# Substitutions at an antibody interface with a bacterial DNA-binding protein

The target was a DNA-binding protein from Gammaproteobacteria: MQLSSAAVDLPISHSPLLTLAELAKLLSRSPQGLRVSISANTEFGAALRRAKVKMGRRIYFKRTLIYQLIDDSTGR

The starting antibody Fv, with heavy (HC) and light (LC) chains each numbered sequentially, was: VH: EVQLEESGGGLVTPGGSLRLSCAASGYTSSSGSMSWVRQTPEKRLEWVAFINSSKSRKSYPDTVKGRFTISRDDAKNTLYLQMSSLQSEDTAMYYCTRRQQGMFAYWGRGTTLTVSS VL: QAVVTQESALTTSPGETVTLTCRSSTGAIALPHLVNWVQEKPDHLFTGLIGASGRRAAGVPVRFSGSLIGGKAALTITGAQTEDEAIYFCALRYNNLWVFGGGTKLTVL

Co-folded model of the target and the binder:
């Protein structure tokens, strides 16, 4: 994923896609735990699958859909 | 473009109740999460309530939990904050705000609540 | 509850670069805190500036940028303008709750 030189400076990436590892860090989960969640028959798992994009052998997640998921999960 | 307008603020005595309203216009979706944020006389911002797009999740900080209730009527594009057992510390300007794409993207102009004897 | 700390006031001049900081009482600020920056102008005009991952809101000039540096969040204004005089708040997410900083009053002389 690449950002233009005019994009804001952030510690990892300002890309439209997140890797599995980046998403796991964002959600404070292990990559293995995240894979389990993606496969689960739950609303959370379904939302993760809607955000998923497969590009060749690699899996990515649409950043905007992940932020919507996080915003809708705010609170306990 | 979304516009938010709060109303219902006023003067109440300690222990009183009041409901704030936030009318939304200029948007076509009820799918966004909404929050109430207040600014104290000391100019500090404090988030005080959240409701998700489906209304299935609501949350509050401990300072208002049990006294404040957020709700929304998507048919009227209106957000509410029901406040009870009001205390002097609740005196503030109350804003509704809508998150979008990871931001507090839209804010109203605020409505003032004063809790005083 | 976590405390979010900002400089109370900063002064800069037109054309100068100024950096506002935001610190968490719980330790280093990281990506899961979803740092947001909000601008307040007179009279009680609040607008979102910078969202999570440093995305600028629509209409926000490119001179505004957000970053994570040295365990803090930073808002940098490169080439400050007189209209940038405002109060700037950061907000951090903790356990699905939002905590705002105390705000920085920026004066541009």

Every structure and effect on binding below was computed from a predicted interface, not measured.

## The loops around target Ile70 to Ser73

In step 1, the HC Ser33Lys + HC Asn52Arg + LC Ser53Gln + LC Arg93Met variant was compared with the starting design, the first incumbent. Its predicted binding was worse. HC Asn52 had rested against target Asp72, and LC Arg93 against target Ile70. The variant could not be placed reliably, leaving the cause unknown.

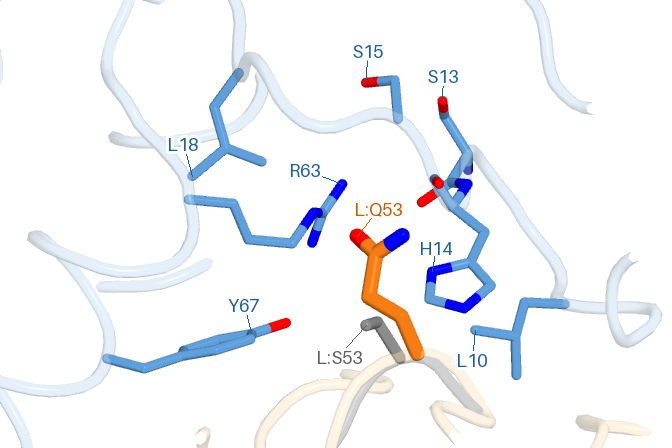
LC Ser53Gln laid onto the earlier pose near target Leu10, Arg63 and Tyr67, with the old side chain gray, the new orange and target residues blue. Only one of the repeated predictions is pictured each time, with dashes for its possible hydrogen bonds; a bond that most other predictions lack is treated as absent in the text.

Step 2, HC Arg57Met + HC Arg99Tyr + LC Ser53Asp + LC Arg56Trp, was a predicted setback. It removed the arginines that had touched target Ser73 and formed a salt bridge with Asp71. Losing that charge pair was a plausible cost, but no dependable structure emerged.

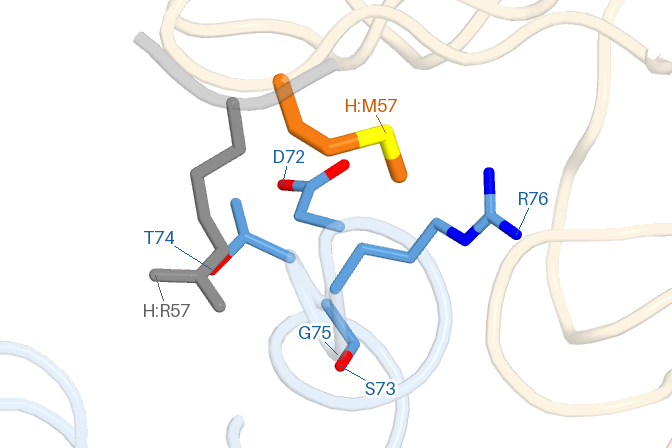
HC Arg57Met beside target Asp72, Ser73 and Thr74.

For step 3, HC Asn52His + HC Gly102His + LC Gly54Val + LC Arg93Ile, computed binding weakened relative to the incumbent. Both glycines had grazed the target, so larger residues may have crowded it, although the new pose was too uncertain to tell.

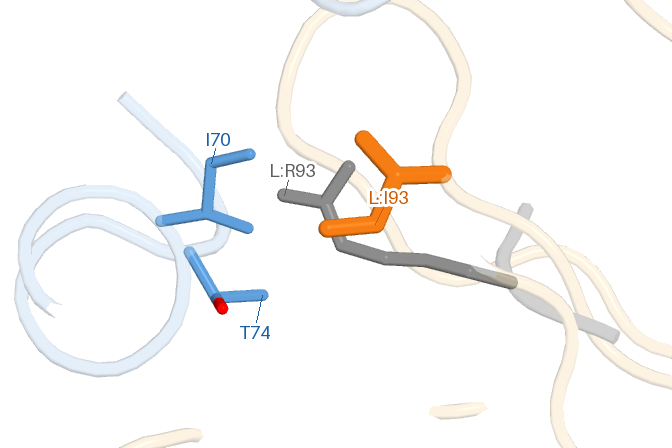
LC Arg93Ile beside target Ile70 and Thr74.

The step 4 variant, HC Phe50Ala + HC Asn52Pro + HC Gly102Arg + LC Leu31Ile, was predicted to lower affinity. HC Phe50 had lain against target Asp71 and Asp72, a surface alanine could hardly cover. No trustworthy pose was available to check this.

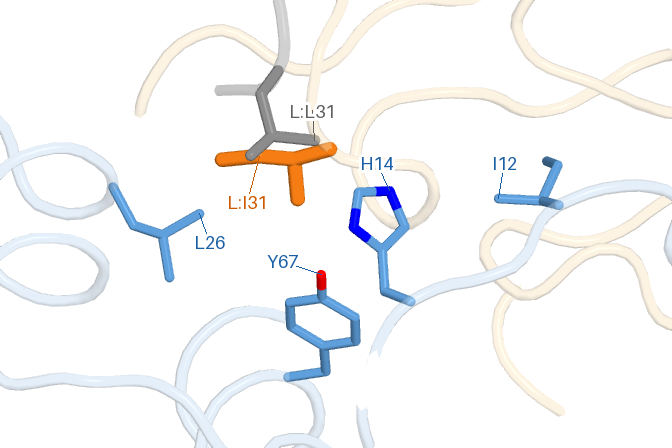
LC Leu31Ile near target His14, Leu26 and Tyr67.

## Target Asp71, Tyr67 and Arg63

Predicted binding after step 5, HC Ser33Ala + HC Gln101Asn + LC Leu31Ala + LC Arg55Leu, improved, and this design became the incumbent. The antibody shifted, and HC Asn101 and Gly102 in CDR-H3 formed backbone hydrogen bonds with target Asp71. LC residue 31 moved from target Leu26 to Ser28, and LC residue 55 from His14 to Tyr67, whose ring suits a nonpolar partner. HC Arg57 gained a salt bridge with target Glu43. No single substitution could be credited.

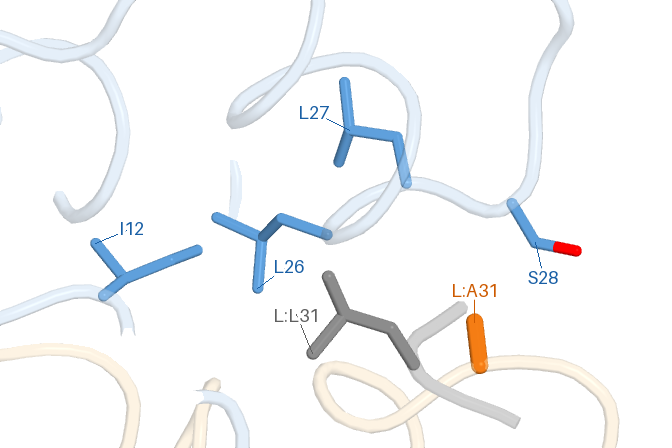
LC Leu31Ala beside target Leu26, Leu27 and Ser28.

Following step 6, HC Gly102Ala + LC Ser53Asp + LC Asn96Gly, the target was expected to be bound better, and all three were kept. In CDR-L2, LC Asp53 retained serine's hydrogen bond to target Tyr67, added hydrogen bonding to His14 and paired its negative charge with Arg63. HC Ala102 added packing against target Tyr67 and Ile70. The same aspartate had appeared in step 2, so its value probably depended on the accompanying residues.

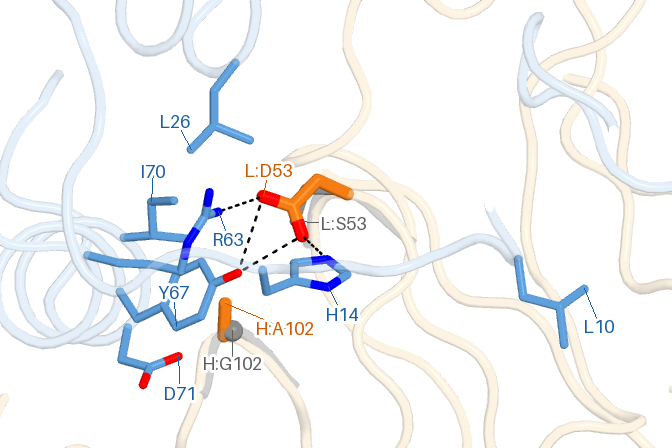
LC Ser53Asp and HC Gly102Ala with target His14, Arg63, Tyr67, Ile70 and Asp71.

In step 7, HC Ala33Leu + HC Asn101Ile + LC Ala31Phe was assessed against the incumbent. Its modelled binding was worse. HC Leu33 reached target Asp71 and Gly75, and LC Phe31 left Ser28 for Leu18, Glu22 and Leu26. However, the pose moved, LC His33 lost target Leu27 and Ile70, and LC Asp53 lost its backbone hydrogen bond with His14. The new packing apparently did not compensate.

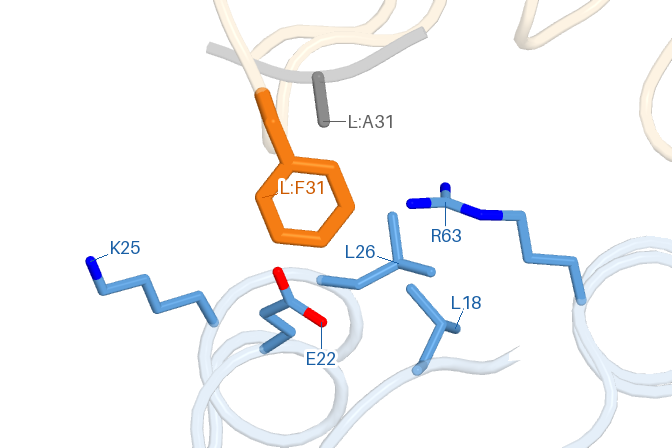
LC Ala31Phe near target Leu18, Glu22 and Leu26, with the old binder laid onto the new pose.

Step 8, HC Arg99Ser + LC Ala31Arg + LC Leu55Ala, amounted to a large predicted setback. HC Ser99 still touched target Asp71 but could not form a salt bridge, and the backbone hydrogen bonds from HC Asn101 and Ala102 disappeared. LC Ala55 kept target Tyr67 but lost His14. HC Arg99 may have held CDR-H3 in place.

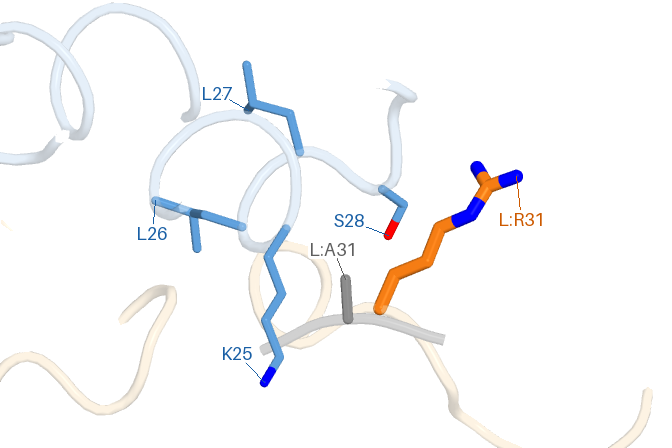
LC Ala31Arg beside target Lys25 to Ser28.

## CDR-L1 and CDR-L2 against the target

For step 9, HC Gln100Glu + LC Pro32Gly + LC Leu34Phe, the computed call was improved binding, and the variant became the incumbent. LC Leu34 had made no steady contact, whereas phenylalanine spanned the nonpolar target residues Leu27 and Ile70, previously touched by LC His33. LC Gly32 exchanged proline's packing on target Leu26 for a backbone hydrogen bond with Ser28, perhaps helped by its flexibility. HC residue 100 remained peripheral.

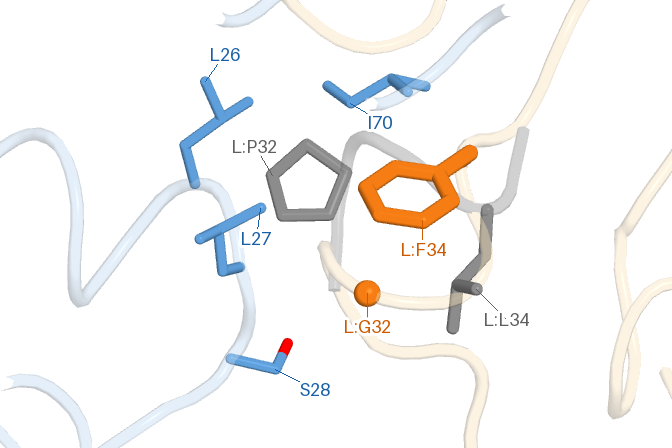
LC Pro32Gly and LC Leu34Phe near target Leu27, Ser28 and Ile70, with the old binder laid onto the new pose.

The step 10 variant, HC Ser53Tyr + HC Glu100His + LC Asp53Glu + LC Arg93Trp, was predicted to be affinity-lowering. LC Glu53 preserved aspartate's contacts. HC Tyr53, however, lost serine's side-chain hydrogen bond to target Asp72, and LC Trp93 traded hydrogen bonds with Ile70 and Ser73 for packing on Thr74. These polar losses offered the likelier explanation.

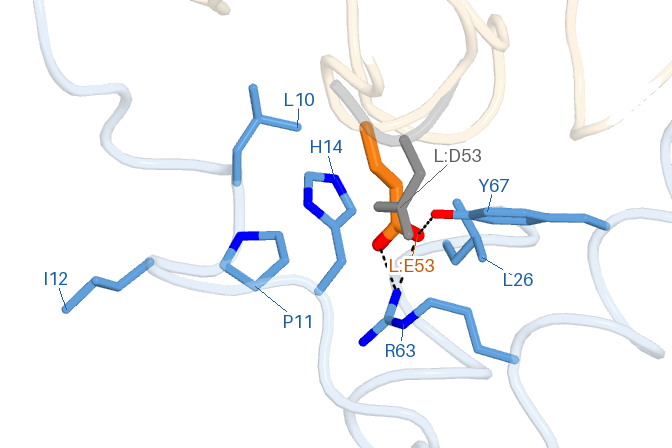
LC Asp53Glu among target His14, Leu26, Arg63 and Tyr67.

Modelled binding after step 11, LC Gly32Pro + LC Phe34Leu + LC Asp53Ser, fell sharply. Restoring these starting residues removed the hydrogen bond with target Ser28, the aromatic packing on Leu27 and Ile70, and the salt bridge with Arg63. This supported their joint importance without ranking them.

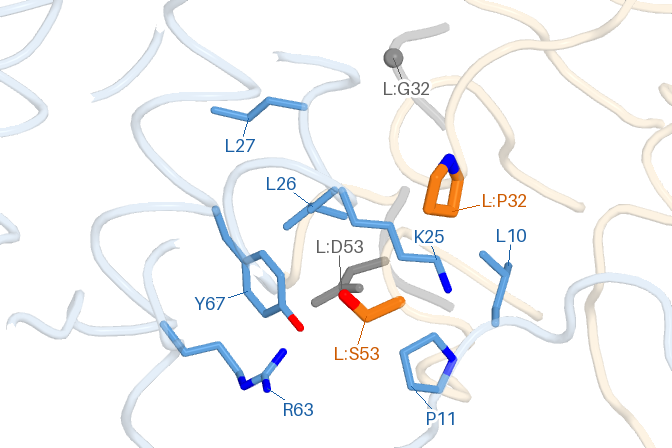
LC Asp53Ser and LC Gly32Pro near target Lys25, Leu26, Arg63 and Tyr67.

Following step 12, HC Glu100Gln + LC Asp53Glu + LC Arg93Tyr + LC Tyr94Leu, the target was expected to be bound less well than by the incumbent. LC Tyr93, like tryptophan, touched target Thr74 but lacked arginine's hydrogen bonds. As the pose shifted, LC Glu53 kept target Arg63 but lost the backbone bond with His14, and LC Gly32 lost its bond with Ser28.

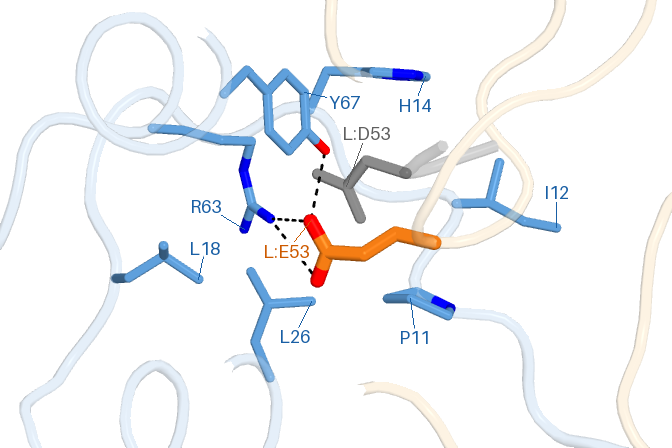
LC Asp53Glu with target His14, Leu18, Arg63 and Tyr67.

In step 13, HC Arg99Pro + HC Asn101His + LC Asp53Glu was weighed against the incumbent. Its predicted binding was far worse. Proline could not pair with the charge of target Asp71, although HC His101 kept its backbone bond there and LC Glu53 still reached Arg63. The antibody moved, and CDR-L1 lost contacts along target Leu26 to Ser28. As in step 8, the missing arginine was a likely contributor.

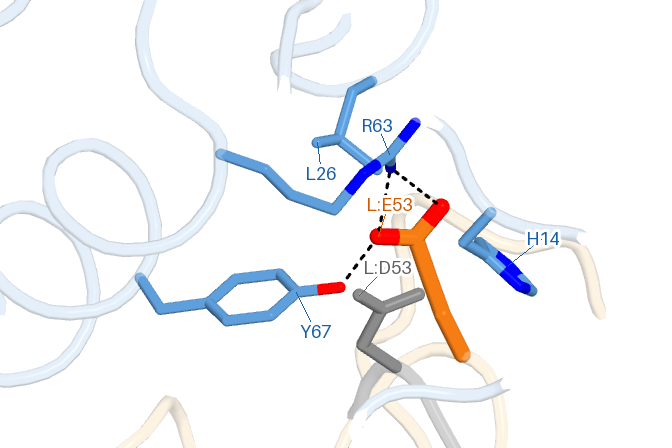
LC Asp53Glu near target His14, Arg63 and Tyr67, with the old binder laid onto the new pose.

Step 14, LC Ala30Val + LC Gly54Lys + LC Leu55Phe, was a large computed setback. LC Lys54 reached target His14, but LC Phe55 made no steady contact where leucine had touched His14 and Tyr67. CDR-L1 again lost its bond with target Ser28, suggesting that bulk in CDR-L2 had displaced the antibody.

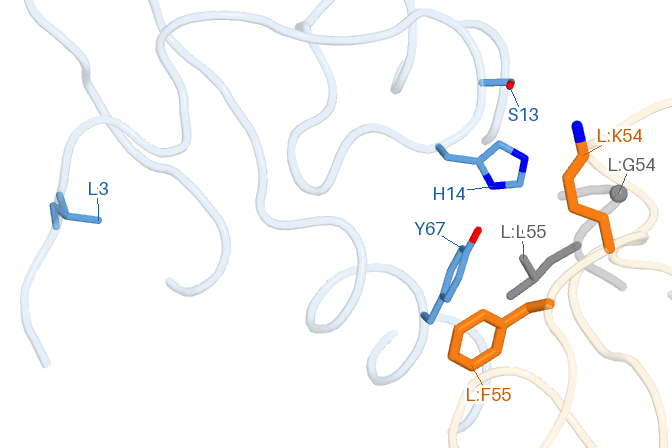
LC Leu55Phe and LC Gly54Lys near target His14 and Tyr67.

For step 15, LC Ala30Pro + LC Phe34Tyr + LC Gly54Ser + LC Leu55Val, predicted binding weakened greatly. LC Val55 kept leucine's partners, but LC Tyr34 left target Leu27 and Ile70 for Ser28, possibly because its hydroxyl suited the nonpolar patch poorly. Hydrogen bonds from LC Gly32 to target Ser28 and from LC Asp53 to Tyr67 also disappeared.

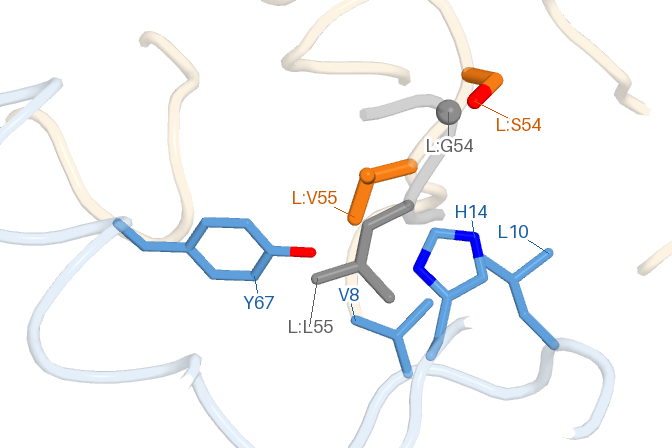
LC Leu55Val and LC Gly54Ser near target His14 and Tyr67, with the old binder laid onto the new pose.

## Across the site, from target Glu43 to His14

The step 16 variant, HC Asn52Lys + LC Ala31Tyr + LC Gly96Pro + LC Trp98Asn, was predicted to enhance affinity and became the incumbent. In CDR-H2, HC Lys52 stayed against target Asp72 and added a salt bridge with Glu43. LC Tyr31 kept target Leu26, adding packing on Lys25 and a backbone hydrogen bond with Ser28. LC residues 96 and 98 made no steady contact. The similar HC Arg52 and LC Phe31 had appeared in losing variants, so charge or ring size alone did not explain the gain.

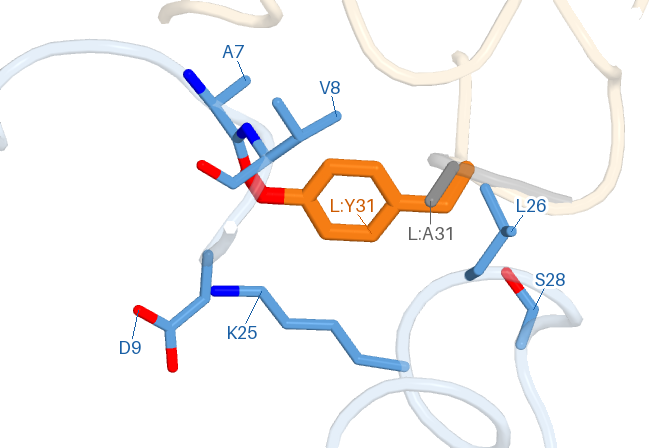
LC Ala31Tyr beside target Lys25, Leu26 and Ser28.

Computed binding after step 17, HC Arg99Gly + LC Leu55Asp + LC Arg93Ser, was greatly reduced. The replaced side chains had engaged target Asp71, His14, Tyr67, Ile70 and Ser73. No reliable pose remained, plausibly because several anchors were removed together.

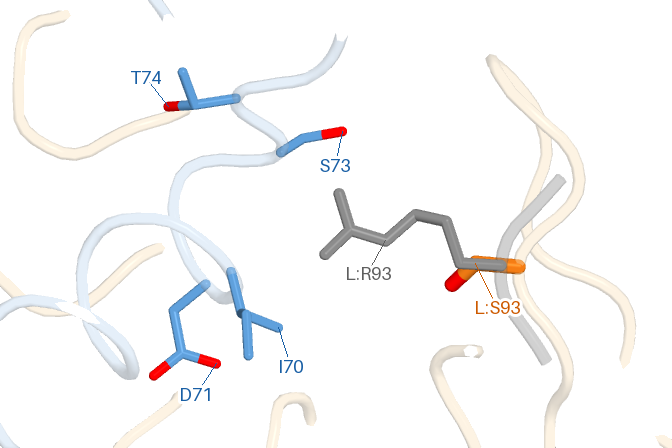
LC Arg93Ser laid onto the earlier pose near target Ile70 and Ser73.

Following step 18, HC Glu100Asp + LC Asp53Phe + LC Gly54Tyr, the target was expected to be bound far less well. Phenylalanine could not reproduce the salt bridge from LC Asp53 to target Arg63, and tyrosine added bulk near His14. Both explanations remained inferences, since the variant had no credible placement.

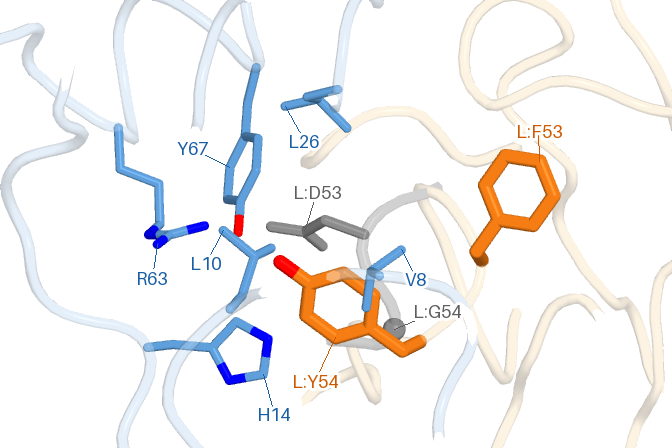
LC Asp53Phe and LC Gly54Tyr laid onto the earlier pose near target His14, Arg63 and Tyr67.

## The interface as a whole

The best design came from step 16 and carried the substitutions of steps 5, 6, 9 and 16. It was predicted to bind far better than the start, with a confidently modelled interface. Its sequence was: VH: EVQLEESGGGLVTPGGSLRLSCAASGYTSSSGAMSWVRQTPEKRLEWVAFIKSSKSRKSYPDTVKGRFTISRDDAKNTLYLQMSSLQSEDTAMYYCTRRENAMFAYWGRGTTLTVSS VL: QAVVTQESALTTSPGETVTLTCRSSTGAIAYGHFVNWVQEKPDHLFTGLIGADGLRAAGVPVRFSGSLIGGKAALTITGAQTEDEAIYFCALRYNPLNVFGGGTKLTVL

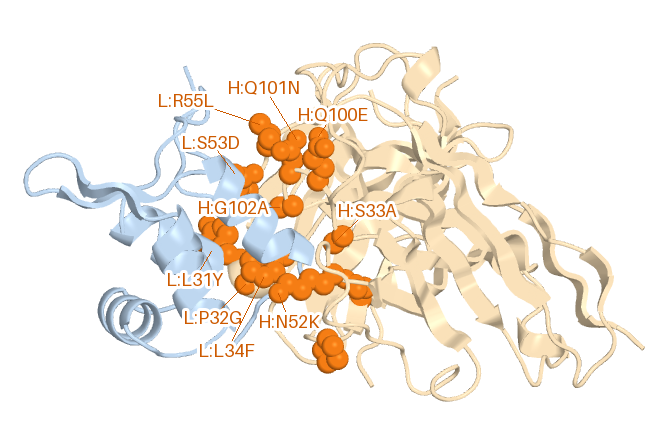
The whole final complex, with the target pale blue, the binder pale orange and side chains differing from the start as orange spheres.

The predictions favored positive and polar heavy-chain groups against the target's acidic residues. HC Arg99 paired with Asp71, supported by backbone hydrogen bonds from HC residues 100 to 102. HC Lys52 and Arg57 paired with Glu43, and HC Ser53 hydrogen-bonded to Asp72.

On the light chain, they favored a short acidic LC Asp53 among target His14, Arg63 and Tyr67, with a small LC Gly54 and an aliphatic LC Leu55 alongside. A nonpolar ring at LC 34 covered target Leu27 and Ile70, LC Tyr31 and Gly32 followed Lys25 to Ser28, and LC Arg93 supplied hydrogen bonds to Ile70 and Ser73.

They disfavored variants that replaced HC Arg99 or LC Arg93, lengthened or neutralized LC Asp53, enlarged LC Gly54, or added a hydroxyl to LC Phe34. Because every step combined substitutions, each of these preferences remained an inference.